Interviewer: The site centres on a serine, the one that carries the phosphopantetheine arm in acyl carrier proteins. Our target is the acyl carrier protein of Sphingomonas: MTKEEFLRSVGEVIEAEQPLEPGRDLADYPTWDSLGILSLIDLFEELGIAVDLEALSALKTTDELVALAGSAIDG

The starting design is a 77-residue minibinder: SNPTAERILAESGPDAIVNLLLAMRRGLIPVEEYDEVQRLLFARIEEQARRRGASPRRVRRVKRVVKRYVRRLKAAN

Computed backbone of the complex, before any changes:
Amino acid sequence: MTKEEFLRSVGEVIEAEQPLEPGRDLADYPTWDSLGILSLIDLFEELGIAVDLEALSALKTTDELVALAGSAIDG
Amino acid sequence: SNPTAERILAESGPDAIVNLLLAMRRGLIPVEEYDEVQRLLFARIEEQARRRGASPRRVRRVKRVVKRYVRRLKAAN
Repeated sequence: MTKEEFLRSVGEVIEAEQPLEPGRDLADYPTWDSLGILSLIDLFEELGIAVDLEALSALKTTDELVALAGSAIDG
Repeated sequence: SNPTAERILAESGPDAIVNLLLAMRRGLIPVEEYDEVQRLLFARIEEQARRRGASPRRVRRVKRVVKRYVRRLKAAN
């Protein structure tokens, strides 16, 4: 899975109005709230990514989100 | 009533659901109150979904995640 594919999946899960892009502030995405964050827990479990709710809720940027996904993504 | 849960819900805005779950993980809510607090969490999910226009599918997903999280916290007790 590429970074672009991962961010597209996140956007679909949180029902973002605009595509998530690398190098963006997560505060730019209004659906990155409690509902969005909790929706992602299922996605991360499907991908085999260990999920810490505190770490997920503390993320500030899409680059940090990609880094949290770690080795589950190729690019 | 649970005054810690009510305070977190009143003060947190859009982060309320996550903040209350983290408070449960940190031991700030007695396990005996988890069923009541889960009901409060579900009510808050419905309220935020109405304000945000979240789809029914997303609401069901979030409730499922919360229920699973609370179940895991009970088991870790």

How do they meet?

Designer: Every structure and outcome here is computed rather than measured, so changes in binding are predictions. The serine is target S34, which hydrogen-bonds with the binder's backbone at P14 and V18. Beside it, target L35, L38, I41 and L53 form a nonpolar patch, covered by binder I17, V18, L21 and L22 from helix 2, I45 from helix 3, and V62, V65 and Y69 from helix 4. Around the patch, binder arginines pair with the target's acidic side chains. Each variant is built on the best design so far, the reference, and compared with it.

Interviewer: What does E47→K do in the binder's helix 3?

Designer: The modelled interface is essentially unchanged. Neither glutamate nor lysine keeps a steady contact with the target here, so the new positive charge apparently finds no partner. The starting design remains the reference.

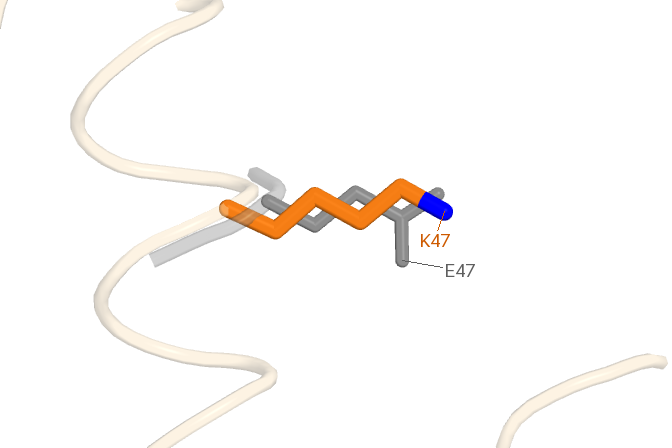
Binder edit E47→K, with the old side chain gray and the new one orange; target residues, blue in other close-ups, are too distant to appear. Dashes in these pictures mark polar contacts in a single prediction; the discussion ignores those that don't recur across predictions.

Interviewer: And L22→A, in helix 2?

Designer: That variant comes out behind in the prediction. Leucine rests against target L53 and E54, whereas alanine reaches only E54. Binder R64 also loses its salt bridge to target D42, and binder V65 its contact with L38. A methyl group is probably too small to cover this end of the patch, so leucine stays.

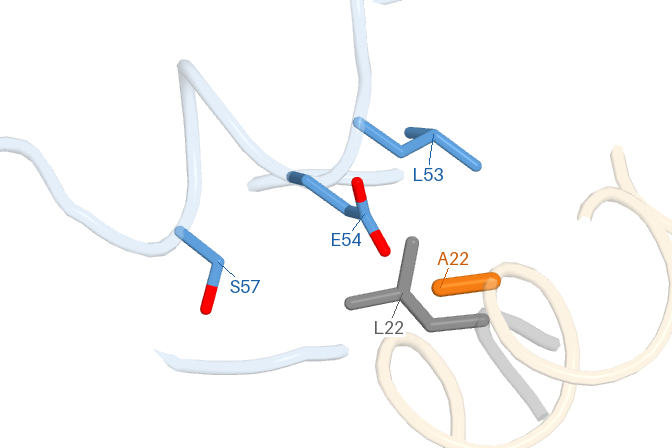
Binder edit L22→A beside target L53, E54 and S57.

Interviewer: How about S12→G in helix 1, D15→N in the following loop and I45→T in helix 3?

Designer: The modelled interface improves, and all three edits enter the reference. Binder N15 forms a backbone hydrogen bond to target S34, which aspartate only grazed, and binder I17 gains one too. Threonine largely gives up the isoleucine's contact with target L35, but binder Q48 now lies against L35 and hydrogen-bonds to target D33. Position 12 has no steady contact either way. Removing a negative charge near an acidic target may help, though no edit can be credited alone.

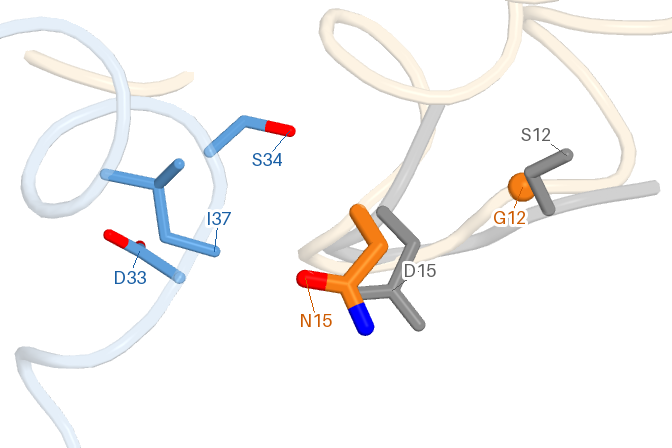
Binder edits D15→N and S12→G, with target D33, S34 and I37.

Interviewer: What happens with I17→H in helix 2, plus T45→V and Q48→Y in helix 3?

Designer: The modelled interface deteriorates sharply, and the edits are dropped. Histidine only brushes target S34 and L38, where isoleucine sat snugly, and the backbone bonds from binder positions 17 and 18 to S34 disappear. Binder R58 also loses its bonds to target I14 and E15. Tyrosine keeps the glutamine's links to target D33 and L35, and valine stays marginal, so I suspect the polar histidine most.

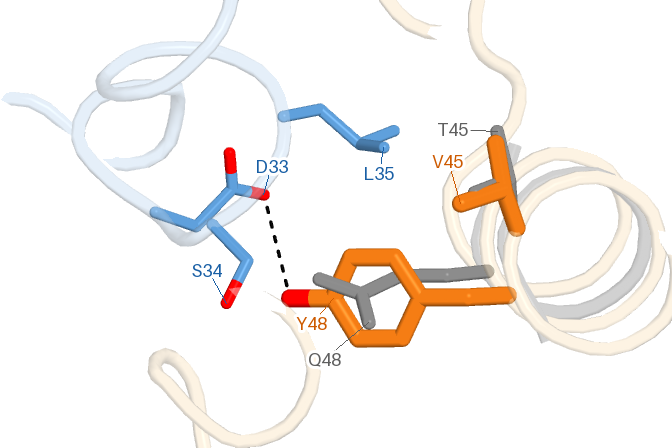
Binder edits Q48→Y and T45→V near target D33, S34 and L35.

Interviewer: Suppose L21→Y in helix 2 comes with Q48→S.

Designer: That pair falls far behind in the prediction and is not kept. Tyrosine retains the leucine's contact with target L53 but loses L38, as does binder V65. Serine still meets target L35 but lacks the hydrogen bond to D33, presumably being too short. Disturbed packing, the missing bond or both could be responsible.

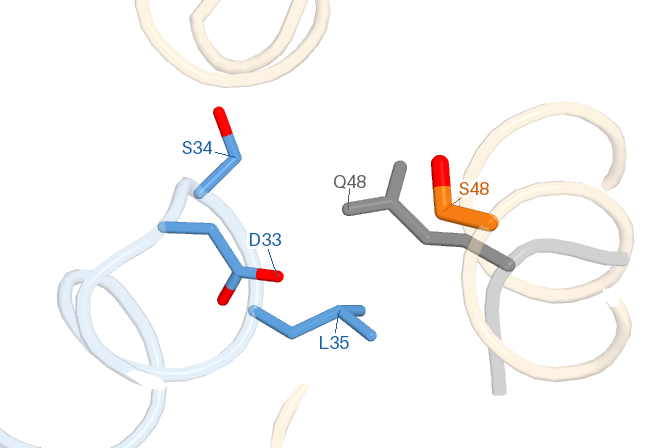
Binder edit Q48→S with target D33, S34 and L35.

Interviewer: What about reversing a charge in helix 4 with R72→D?

Designer: The prediction stays about level, so the reference stands. The arginine's salt bridge to target E45 goes, and aspartate makes no lasting contact, while binder R25 gains a bridge to target E54. The lost pair may matter little because binder R68 also engages E45.

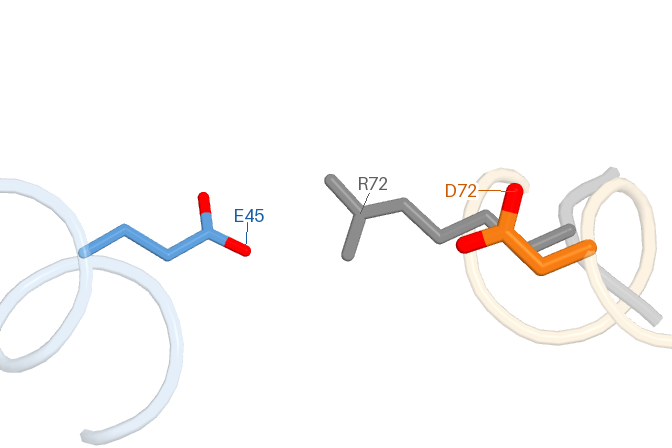
Binder edit R72→D and target E45.

Interviewer: And L21→E together with R64→N and R72→Q in helix 4?

Designer: The modelled interface holds roughly steady, and the reference is retained. Glutamate touches target L53 but no longer L38, and the two amides abandon the arginines' bridges to target D42 and E45. Other salt bridges lapse too, while binder Y69 gains contact with target I41. The contacts don't explain why these losses cost so little.

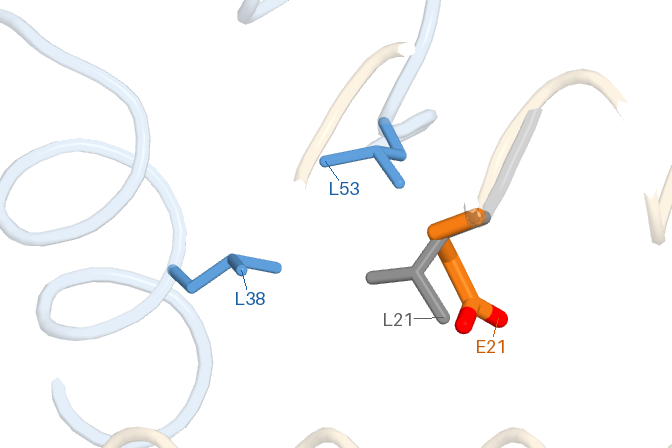
Binder edit L21→E next to target L38 and L53.

Interviewer: How does R52→E in helix 3 fare alongside R72→E?

Designer: It comes out neither ahead nor behind in the prediction, and both arginines stay. Binder R52 had a hydrogen bond to the backbone of target P30 and a salt bridge to D33; glutamate instead puts a like charge near D33. Position 72 again lets go of target E45. Water may screen these charges, which would soften both attraction and repulsion.

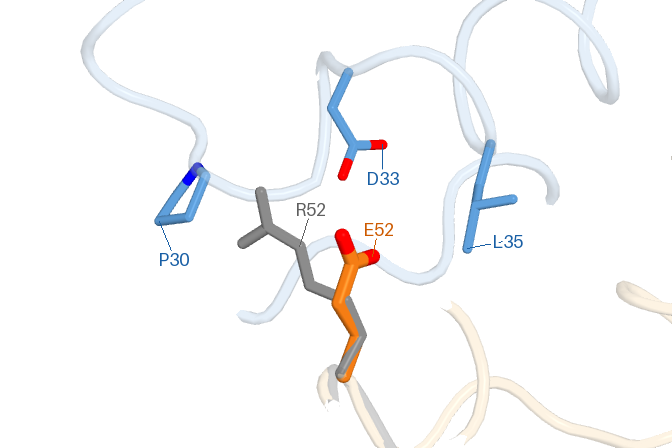
Binder edit R52→E with target P30, D33 and L35.

Interviewer: Back in the loop, what does N15→Q do?

Designer: It makes no appreciable difference to the prediction. The longer glutamine keeps the backbone bond to target S34, adds hydrogen bonds to the backbone of W32 and S34, and leans against D33. Extra contacts need not mean a better interface, and asparagine remains.

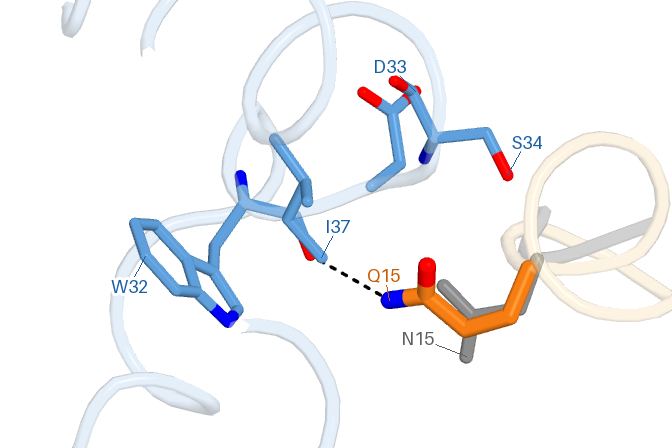
Binder edit N15→Q among target W32, D33, S34 and I37.

Interviewer: What of N19→E in helix 2 with E46→D in helix 3?

Designer: This variant comes out ahead in the prediction and becomes the reference. Neither position has a steady target contact before or after. Elsewhere, binder R58 gives up target D33 and L35 and settles against S39. The effect could be indirect, through the binder's helices, but the contacts offer no clear explanation.

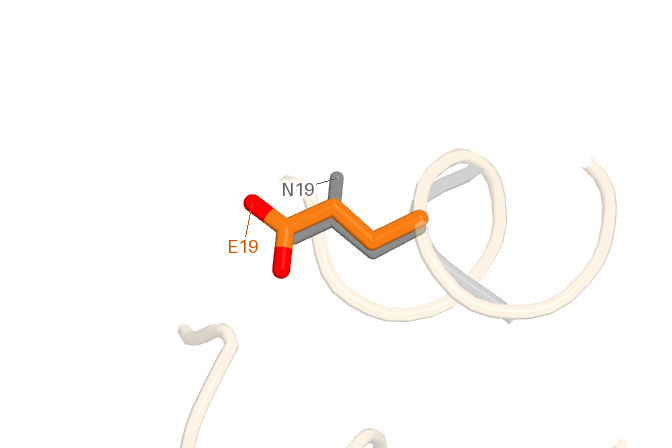
Binder edit N19→E, with no target residue near enough to draw.

Interviewer: And R25→E in helix 2 with R72→P?

Designer: The modelled interface deteriorates badly, so neither is carried forward. The salt bridges to target D52 and E45 vanish, with nothing in their place. Other replacements at binder position 72 were tolerated, so losing that bridge is an unlikely cause by itself. Proline may disrupt helix 4, or glutamate may be unwelcome near acidic target D52 and E54.

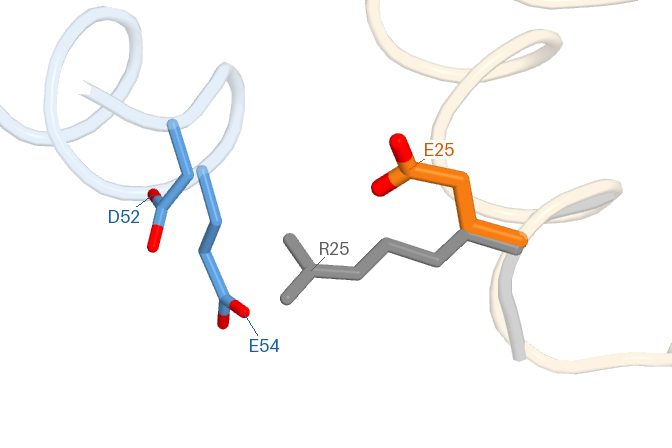
Binder edit R25→E with target D52 and E54.

Interviewer: What follows from Q48→G plus V65→I and V66→R in helix 4?

Designer: The variant lands far behind in the prediction and is set aside. Glycine loses the hydrogen bond to target D33 and hardly reaches L35. Isoleucine adds target S39 and D42 to the valine's contacts with L38 and I41, while arginine loses a faint contact with L38. Binder V18 also comes away from L38. Glycine could loosen helix 3, or the larger residues could crowd the packing; this variant cannot separate the two.

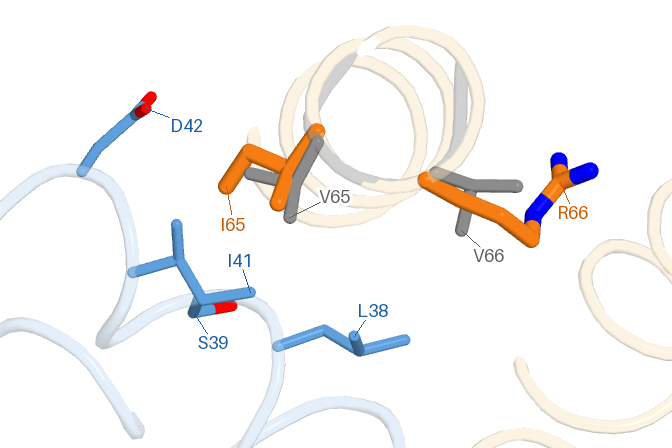
Binder edits V65→I and V66→R with target L38, S39, I41 and D42.

Interviewer: Take I17→A with A49→V in helix 3 and R68→Y in helix 4.

Designer: Here the modelled interface deteriorates greatly, leaving the reference as it is. Alanine keeps the backbone bond to target S34 but loses the isoleucine's packing against S34 and L38. Tyrosine forfeits the arginine's bridges to target D42 and E45, and position 49 only skims L35 either way. Lost nonpolar cover and lost charge pairing are both plausible causes.

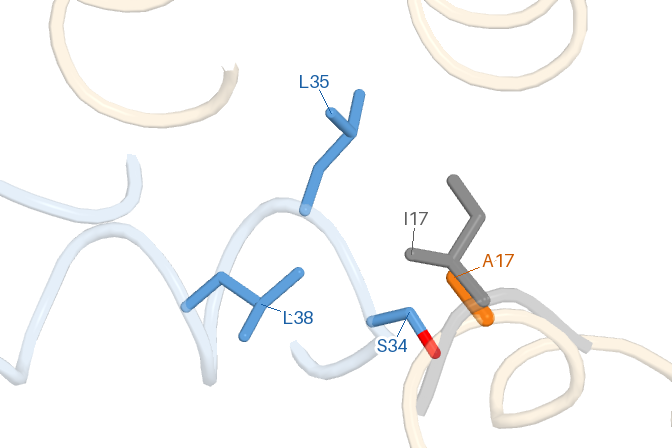
Binder edit I17→A beside target S34, L35 and L38.

Interviewer: How about L22→H, R52→H and, in helix 4, R58→L?

Designer: They leave the prediction about even and are not adopted. Binder H22 keeps contact with target L53 and E54 and adds a hydrogen bond to S57. Binder H52 hydrogen-bonds to target D33 in place of the salt bridge. Leucine loses the arginine's polar bonds to target I14 and E15, but still lies against both and reaches L35. Gains and losses may cancel.

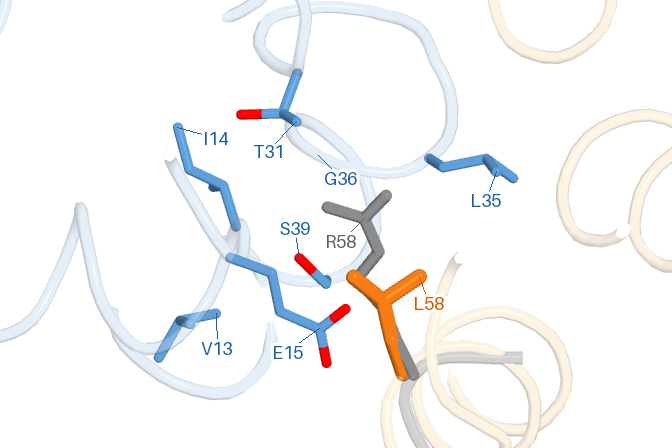
Binder edit R58→L, with target residues including I14, E15, L35 and S39.

Interviewer: And R58→M alone?

Designer: The modelled interface improves, and methionine joins the reference. It gives up the hydrogen bond to the backbone of target I14, the salt bridge to E15 and the contact with S39, nestling against I14, E15 and L35. Binder R61 gains a bridge to target E46, and binder V65 a contact with D42. A flexible nonpolar chain seems to suit this spot. Leucine had the same neighbours, but its companion edits obscure its own effect.

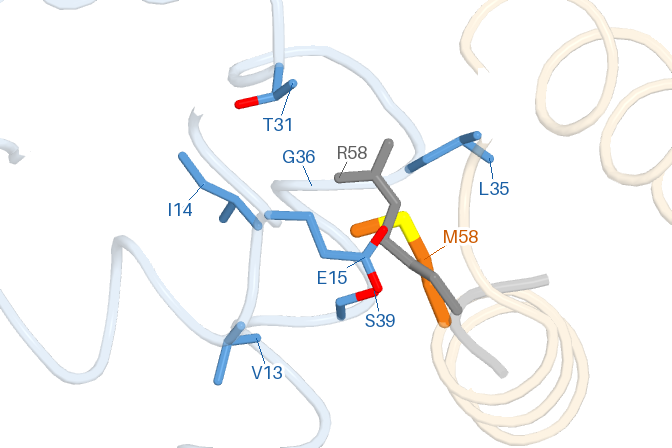
Binder edit R58→M, with target residues including I14, E15, L35 and S39.

Interviewer: What does L22→W give?

Designer: Tryptophan comes out behind in the prediction, so leucine stays. Both touch target L53 and E54, but binder V18 loses its contact with target I37. The bulky ring may shift helix 2, although that same contact was lost in the level variant containing H22. Taken with alanine, this suggests a preference for medium size.

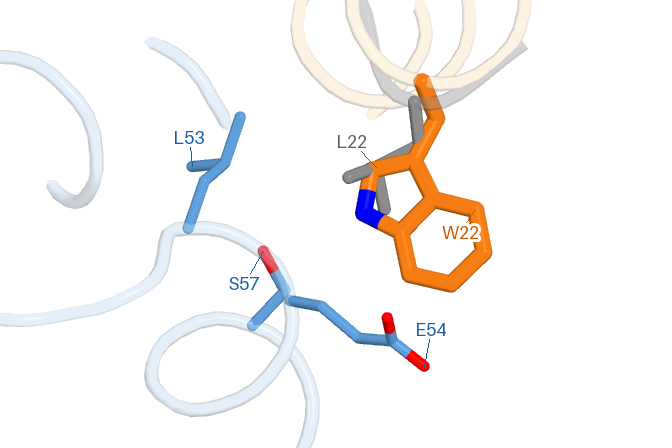
Binder edit L22→W beside target L53, E54 and S57.

Interviewer: And Y69→L in helix 4?

Designer: The modelled interface is much the same, and tyrosine is retained. Its contact with target L53 gives way to glancing ones with L38, I41 and L53, and binder R61 loses its bridge to target E46. The aromatic ring appears dispensable.

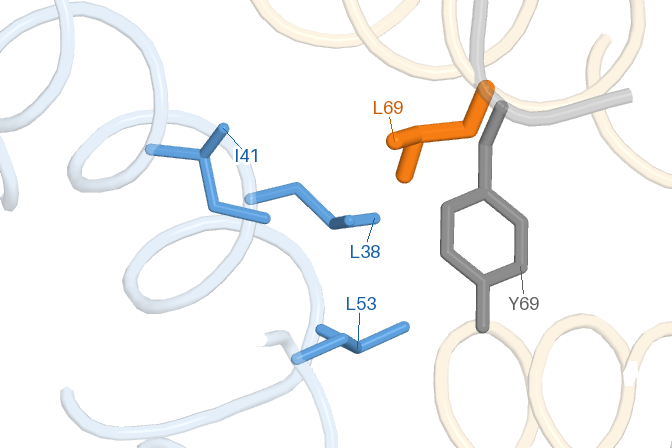
Binder edit Y69→L near target L38, I41 and L53.

Interviewer: Which design is best overall?

Designer: The one carrying S12→G, D15→N, N19→E, I45→T, E46→D and R58→M. It comes out far ahead of the start, with a confidently predicted interface: SNPTAERILAEGGPNAIVELLLAMRRGLIPVEEYDEVQRLLFARTDEQARRRGASPRMVRRVKRVVKRYVRRLKAAN

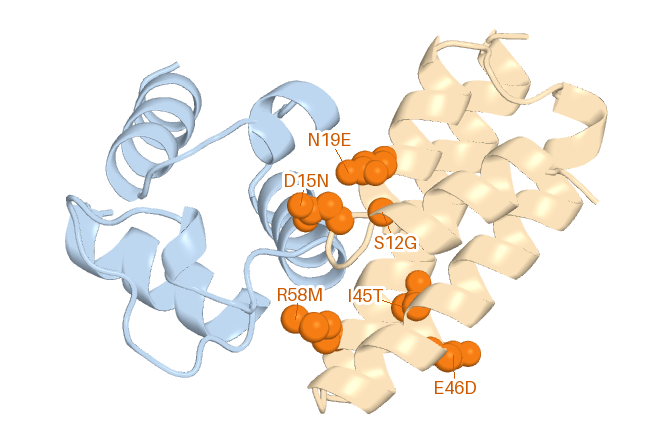
The final complex, with the target pale blue, the binder pale orange and side chains that differ from the start as orange spheres.

Interviewer: So what does this target want from a binder?

Designer: The predictions favor backbone hydrogen bonds to target S34, from binder positions 14, 15, 17 and 18, beside medium-sized nonpolar side chains. Binder I17, V18, L21, L22, V62 and V65 cover the target's leucine patch, and M58 fits between target I14 and L35. Single edits support leucine at 22 and methionine at 58. The case for I17, and for Q48 reaching target D33, is less direct: every variant replacing either falls far behind, but each carries other edits.

At the acidic rim, the favored design keeps its arginines. Binder R52, R64 and R72 can be exchanged with little predicted cost, whereas R25 and R68 are safer kept, though neither is changed in isolation. The predictions argue against very small or very bulky residues at 22 and, more tentatively, against a small or polar residue at 17, larger ones at 65 and 66, and glycine or proline within the contacting helices.